Scientist: A tryptophan sits on a strand at this site, near a group of helical tyrosines. The target is an AMP-dependent synthetase/ligase domain-containing protein from Aureoumbra lagunensis, possibly a single domain of it.

Target sequence: MLACTLRASSTVSKIAWRRSLSALTNKIDENVARAGEQIVLQYNSIGEGLKWTLKDTKRYASALASGLQEIGFVKGDSIATRLNNDRPEKHVALMAAMINGTYLVSIDPKISDPEKTRSILREHKCKMLIYDEPDIPHLESMAPEFTEHDAVMCKPLIVGGLPHLKYFVTIALDMQIASHNYAYFLAYDRGLRPTESSDGTLAYVDYSADDKRTEFTHSTILDSSPDVFPYLNALIKPTPLIYE

Starting minibinder, 75 residues: MADFTGLTAEEALQKGAEVFLDSDLDPSDQVKLHFATARAYLRAKGIDPNKSLYALIEALRVAIDAVDELERRRQ

Predicted starting complex, target first:
Amino acid sequence: MLACTLRASSTVSKIAWRRSLSALTNKIDENVARAGEQIVLQYNSIGEGLKWTLKDTKRYASALASGLQEIGFVKGDSIATRLNNDRPEKHVALMAAMINGTYLVSIDPKISDPEKTRSILREHKCKMLIYDEPDIPHLESMAPEFTEHDAVMCKPLIVGGLPHLKYFVTIALDMQIASHNYAYFLAYDRGLRPTESSDGTLAYVDYSADDKRTEFTHSTILDSSPDVFPYLNALIKPTPLIYE
Amino acid sequence: MADFTGLTAEEALQKGAEVFLDSDLDPSDQVKLHFATARAYLRAKGIDPNKSLYALIEALRVAIDAVDELERRRQ
Repeated sequence: MLACTLRASSTVSKIAWRRSLSALTNKIDENVARAGEQIVLQYNSIGEGLKWTLKDTKRYASALASGLQEIGFVKGDSIATRLNNDRPEKHVALMAAMINGTYLVSIDPKISDPEKTRSILREHKCKMLIYDEPDIPHLESMAPEFTEHDAVMCKPLIVGGLPHLKYFVTIALDMQIASHNYAYFLAYDRGLRPTESSDGTLAYVDYSADDKRTEFTHSTILDSSPDVFPYLNALIKPTPLIYE
Repeated sequence: MADFTGLTAEEALQKGAEVFLDSDLDPSDQVKLHFATARAYLRAKGIDPNKSLYALIEALRVAIDAVDELERRRQ
């Protein structure tokens, strides 16, 4: 599906658009233009250590955002993750979701009840679940179809009771038969179609292991402190944020 | 699907692109070929393809671009 879908892109007419973007998105774009070479994120445990500039962060998020547009994500849609908070893949997914006017539903991987995961996915009508390889037993419990699904690239996933869930995406290095690869999504560097967001646009919903749900709009992220939202604050007030 | 043994990084890209365009691969095999090409590219450069997802992402970009470039030249 991904390779087939991503290669089948149509020519899009270029039309002069009046675009309305949130103050958060505009601030990040302003910082990329002004200080794009500044290192803002450092992930010491990933590979031999990642050091990402503002440009790198935007580049990866834009690549994912464009791939999501190619498979039909539109404003108001959601992507779910079951990833630790220190994963660059989660951070990229959040920024990609914001670029598209969609939102990220973050499910703490310590939430062990498969029915809780199903309930969250159902409530938000999540189209995609991004997960790490150790989470496979949880996915198998949550969706028995996961063990039987062969991810034929041109056929949608069908999970009983979750009619909106169309994609499993693994951040693993190796291919997994029921899933698309996160790496392949980011490998396509296609142009973005114009998108729209406002300060009131929902960006992020967090479900913590202690059964706490927290919602953030573009404006509440912009107004947040680094203690509350360290990742995006590193992009707004560019200073290096280091994950050990 | 393709044999990358002994190829330089540039030869691996060319081989992967030729196999991609000359074979009637289904989407799953197309993805597998891009990964194999990207890994061969990294190995030819002395980079362990299993150490970093982001090195693999960059090599995948290069492998995909090689297919697109060859396709354009053939038109």

Colleague: The structures are computed, and every verdict rests on a predicted interface score rather than a measured affinity.

Scientist: What does leucine 60 to methionine do in the binder's third helix?

Colleague: It comes out behind in the prediction. Leu60 rests against target Ala183 and Ala187. The longer methionine trades Ala187 for Tyr184, while binder His34 loses its hydrogen bond to that tyrosine, which may be the cost. The starting design remains the incumbent, the best so far and the base for further swaps.

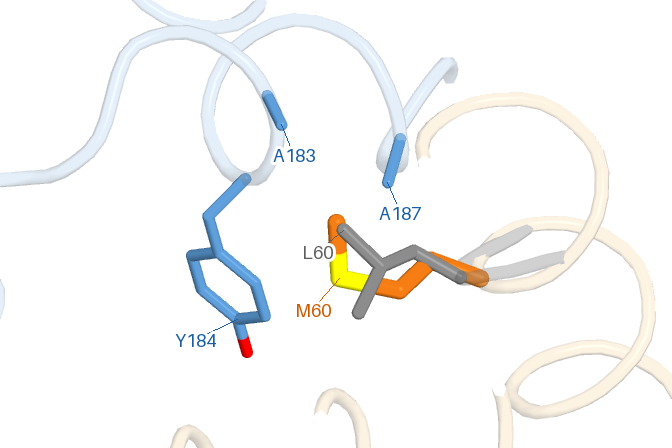
Leucine 60 to methionine, with the old side chain gray, the new one orange, and target Ala183, Tyr184 and Ala187 blue. Each close-up shows one of several predicted models, with close polar atoms joined by dashes; only those that persist from model to model count as bonds in the text.

Scientist: And leucine 56 to tyrosine with isoleucine 57 to glutamine, in the same helix?

Colleague: That design is far inferior by the score, with no reliable placement on the target. Leu56 only grazes target Leu173, whereas Ile57 lies against Ala183 and Leu186. A polar amide probably suits that greasy patch poorly, though the bulky tyrosine could also be responsible.

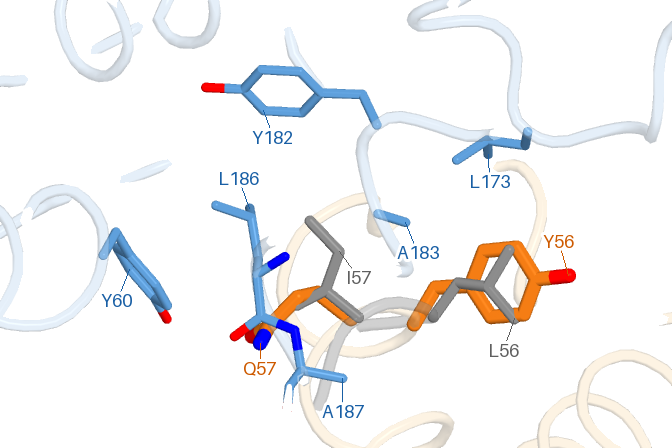
Leucine 56 to tyrosine and isoleucine 57 to glutamine, near target Leu173, Ala183 and Leu186.

Scientist: What about glutamate 58 to lysine with aspartate 68 to isoleucine?

Colleague: The pair underperforms badly in silico. Both third-helix acids form salt bridges, Glu58 with target Arg59 and Asp68 with Arg7, and Glu58 also hydrogen-bonds to target Tyr60. Their replacements hardly reach the target. Lost charge pairing is a likely cause, but neither swap is isolated.

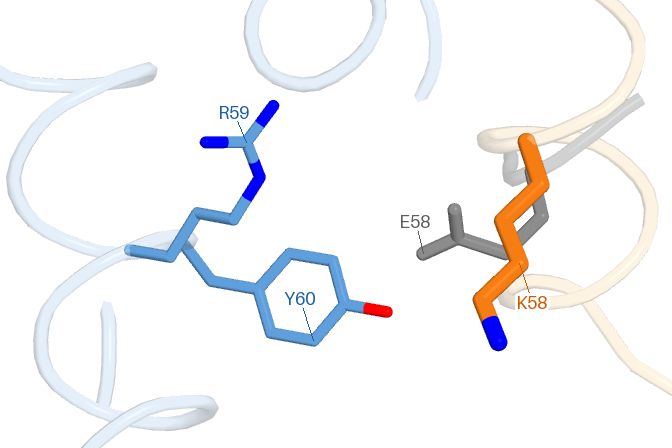
Glutamate 58 to lysine, beside target Arg59 and Tyr60.

Scientist: How does arginine 61 to leucine fare?

Colleague: It is expected to reduce affinity sharply. From the third helix, Arg61 pairs with target Asp189 and hydrogen-bonds to the Leu186 backbone, despite the like charge of target Arg59 nearby. Leucine can do neither and may be too oily here, although the modelled complex is too uncertain to show why it suffers.

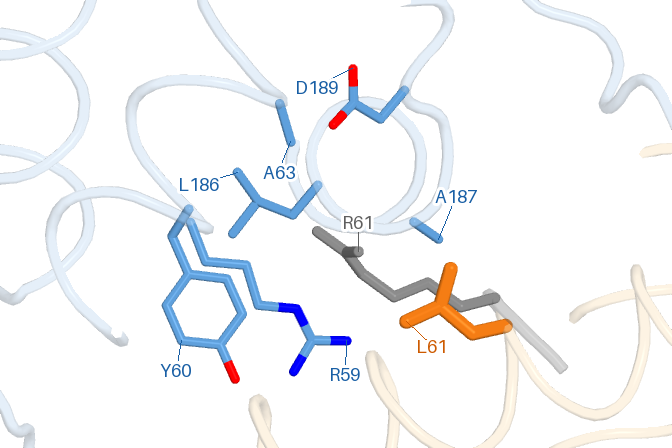
Arginine 61 to leucine, with target Arg59, Leu186 and Asp189.

Scientist: Suppose proline 27 to glutamate, in the second helix, accompanies leucine 60 to methionine.

Colleague: That comes out ahead in the prediction, and both swaps enter the incumbent. Pro27 nestles against target Cys4, Met153 and Cys154, while Glu27 merely brushes that area. Met60 now spans target Ala183, Tyr184 and Ala187, and binder Arg61 loses its salt bridge. Since methionine alone falls behind, the glutamate seems to supply the gain, by itself or in combination, though its sparse contacts don't explain how.

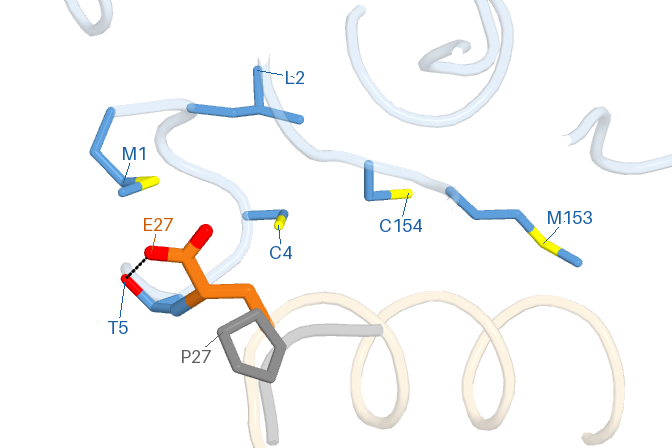
Proline 27 to glutamate, near target Cys4, Thr5, Met153 and Cys154.

Scientist: What follows from tyrosine 54 to proline?

Colleague: By the score, it is inferior. Early in the third helix, Tyr54 fits among target Leu50, Trp52, Tyr60 and Pro88, hydrogen-bonding to Glu89 and Tyr182. Proline keeps only Leu50 and Trp52. Its small ring has no hydroxyl and presumably leaves the pocket underfilled.

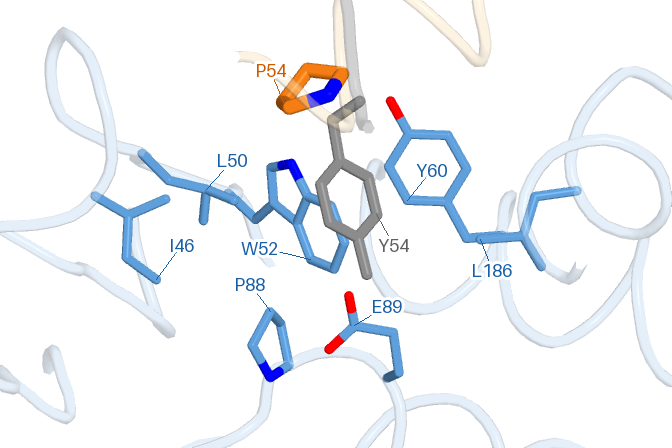
Tyrosine 54 to proline, among target Leu50, Trp52, Tyr60 and Glu89.

Scientist: And tyrosine 54 to methionine with isoleucine 64 to tryptophan?

Colleague: The prediction puts that far behind and cannot settle on a bound arrangement. Methionine lacks the tyrosine's ring and hydroxyl. Further along the helix, tryptophan may be too large for the place where Ile64 meets target Ala187 and Tyr188. Either swap could do the damage.

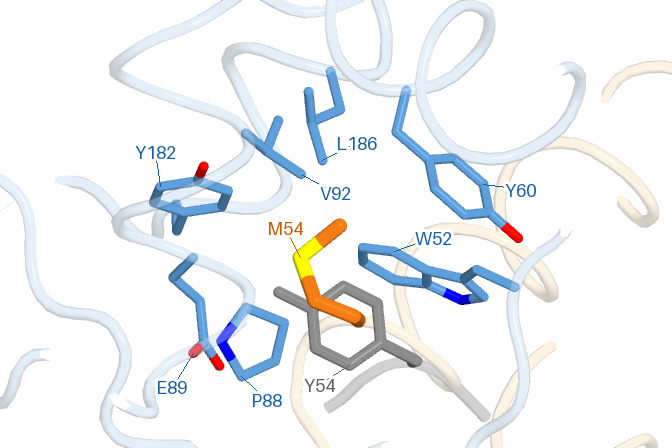
Tyrosine 54 to methionine, with target Trp52, Tyr60, Glu89 and Tyr182.

Scientist: How about isoleucine 64 to glutamine with glutamate 71 to glycine?

Colleague: A large drop in affinity is expected. Gln64 keeps target Tyr188 but lets go of Ala187, and Gly71 gives up a salt bridge to target Arg7. Glycine also tends to loosen helices, so packing, charge and helix stability might all contribute.

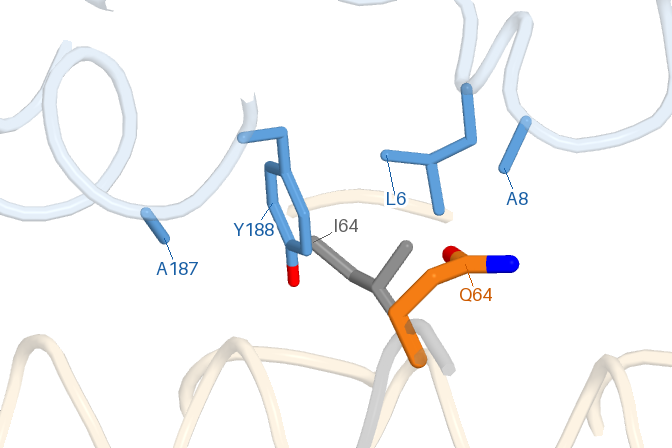
Isoleucine 64 to glutamine, beside target Ala187 and Tyr188.

Scientist: What happens with glutamate 58 to aspartate plus arginine 61 to leucine?

Colleague: It underperforms heavily in silico, yielding no trustworthy complex. Aspartate keeps the charge but may be too short to reach target Arg59 and Tyr60. Leu61 is already damaging alone in the starting design, so this says little about aspartate.

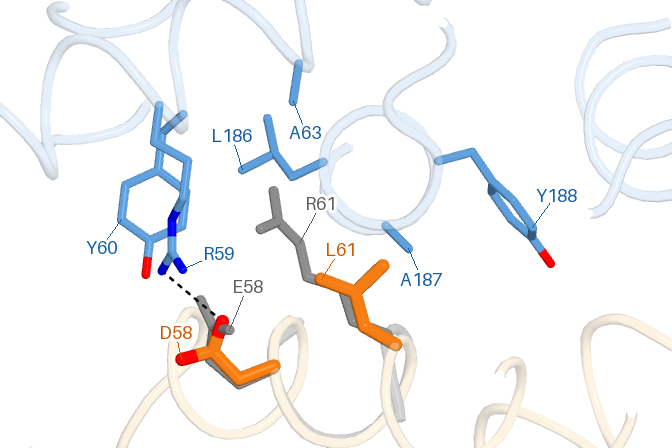
Glutamate 58 to aspartate and arginine 61 to leucine, near target Arg59, Tyr60 and Leu186.

Scientist: And lysine 32 to proline with leucine 53 to phenylalanine?

Colleague: That design is much inferior by the score. Pro32 still touches target Met175, but proline may strain the second helix. In the third, Phe53 exchanges target Ile171 and Ala183 for Glu89, and its neighbour Tyr54 loses the hydrogen bond to target Tyr182. Crowding is plausible, though the swaps cannot be separated.

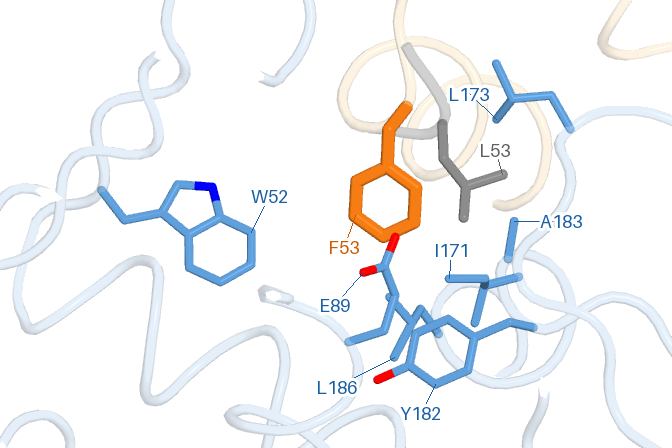
Leucine 53 to phenylalanine, among target Glu89, Ile171, Leu173 and Tyr182.

Scientist: Where does tyrosine 54 to histidine land?

Colleague: Behind the incumbent in the prediction. Histidine hydrogen-bonds to target Trp52 and Tyr60, but loses the bonds to Glu89 and Tyr182 and most of the tyrosine's packing. New polar contacts apparently don't compensate for a smaller ring.

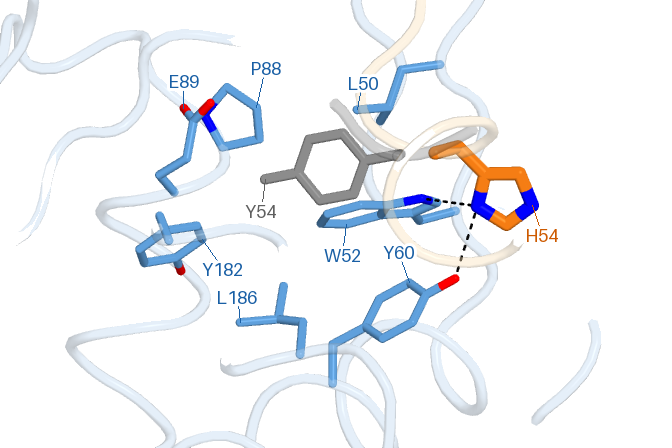
Tyrosine 54 to histidine, with target Trp52, Tyr60, Glu89 and Tyr182.

Scientist: What of arginine 39 to threonine with isoleucine 57 to glutamine?

Colleague: Predicted affinity falls steeply, and the binder's position becomes uncertain. Threonine cannot reproduce the salt bridge from second-helix Arg39 to target Asp174. Glutamine again replaces a hydrophobic contact, here with target Tyr182, Ala183 and Leu186. Both designs containing Gln57 fare very poorly, which is suggestive, but it never appears alone.

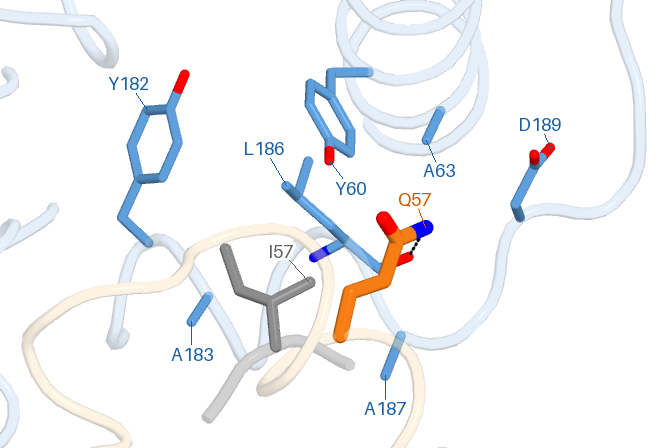
Isoleucine 57 to glutamine, near target Tyr182, Ala183 and Leu186.

Scientist: And arginine 61 to glutamine?

Colleague: It is about level by the score, so the incumbent keeps arginine. Gln61 still touches target Ala187, losing the bond to the Leu186 backbone but also the repulsion from Arg59. Those effects may cancel. Set against leucine, this suggests polarity matters more here than positive charge.

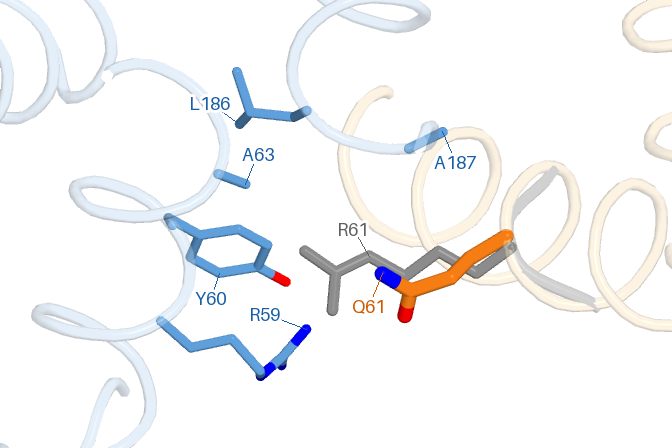
Arginine 61 to glutamine, beside target Arg59, Leu186 and Ala187.

Scientist: What does glutamine 30 to methionine do in the second helix?

Colleague: In silico, it underperforms by a wide margin. Neither side chain holds a lasting contact with the target. Elsewhere, binder Lys51 loses its salt bridge to target Glu48, and binder Ile57 parts from target Tyr182, but nothing local explains so large a loss.

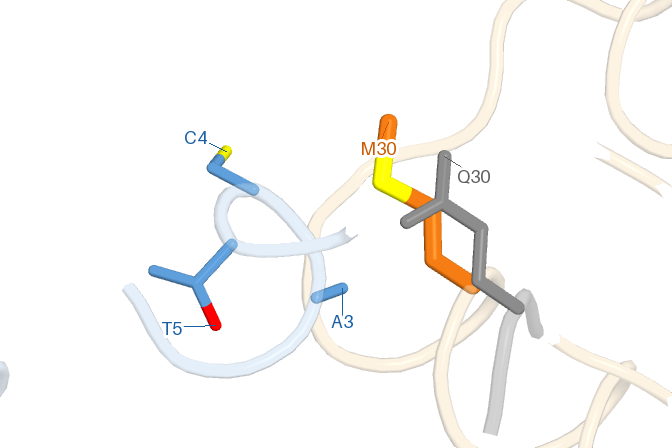
Glutamine 30 to methionine, with target Ala3, Cys4 and Thr5.

Scientist: And isoleucine 47 to lysine, in a binder loop?

Colleague: It outperforms the incumbent in silico and replaces it. Neither residue engages the target consistently. Binder Leu56 now settles against target Leu173, while binder Leu53 leaves target Ile171 and Ala183. Lysine might suit the loop better, but the contacts give no clear reason.

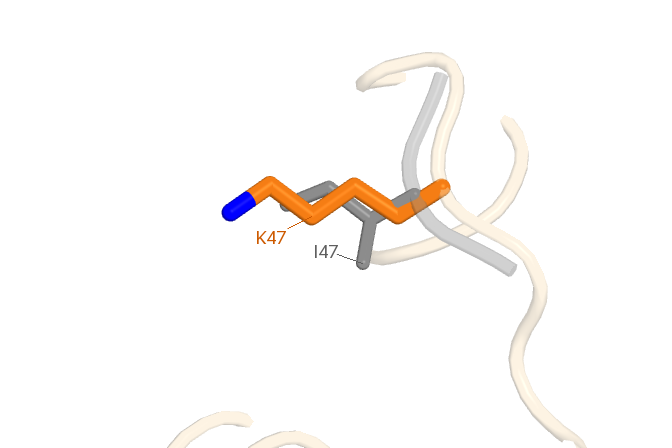
Isoleucine 47 to lysine, with no target residue close enough to draw.

Scientist: Which design is best overall?

Colleague: The one carrying proline 27 to glutamate, isoleucine 47 to lysine and leucine 60 to methionine. It is superior to the start by the score, and its interface is predicted with confidence.

Final sequence: MADFTGLTAEEALQKGAEVFLDSDLDESDQVKLHFATARAYLRAKGKDPNKSLYALIEAMRVAIDAVDELERRRQ

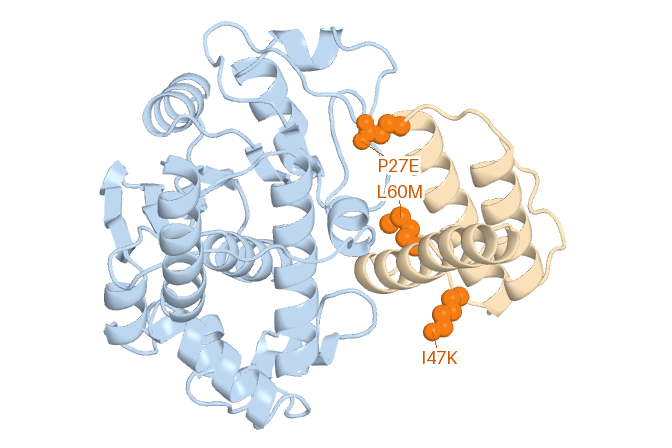
The final complex, with the target pale blue, the binder pale orange, and side chains that differ from the start as orange spheres.

Scientist: So what does this target want from a binder?

Colleague: The predictions favor a third helix with hydrophobic contacts flanked by polar ones. The clearest preferences are tyrosine at binder position 54, filling the pocket by target Trp52 and bonding to Glu89, and a long polar residue, arginine or glutamine, at 61.

Paired swaps more tentatively support aliphatic residues at binder positions 53, 57 and 64, along the target stretch from Tyr182 to Tyr188. They also support complementary charges, with binder Glu58 facing target Arg59 and binder Arg39 facing target Asp174. In the binder, Met60 is favored only alongside Glu27, and keeping Gln30 and adding Lys47 both count despite their lack of steady contact.

The predictions discourage shrinking position 54 or putting leucine at 61. Less certainly, they argue against a polar residue at 57, a reversed charge at 58, and proline or glycine within the contacting helices.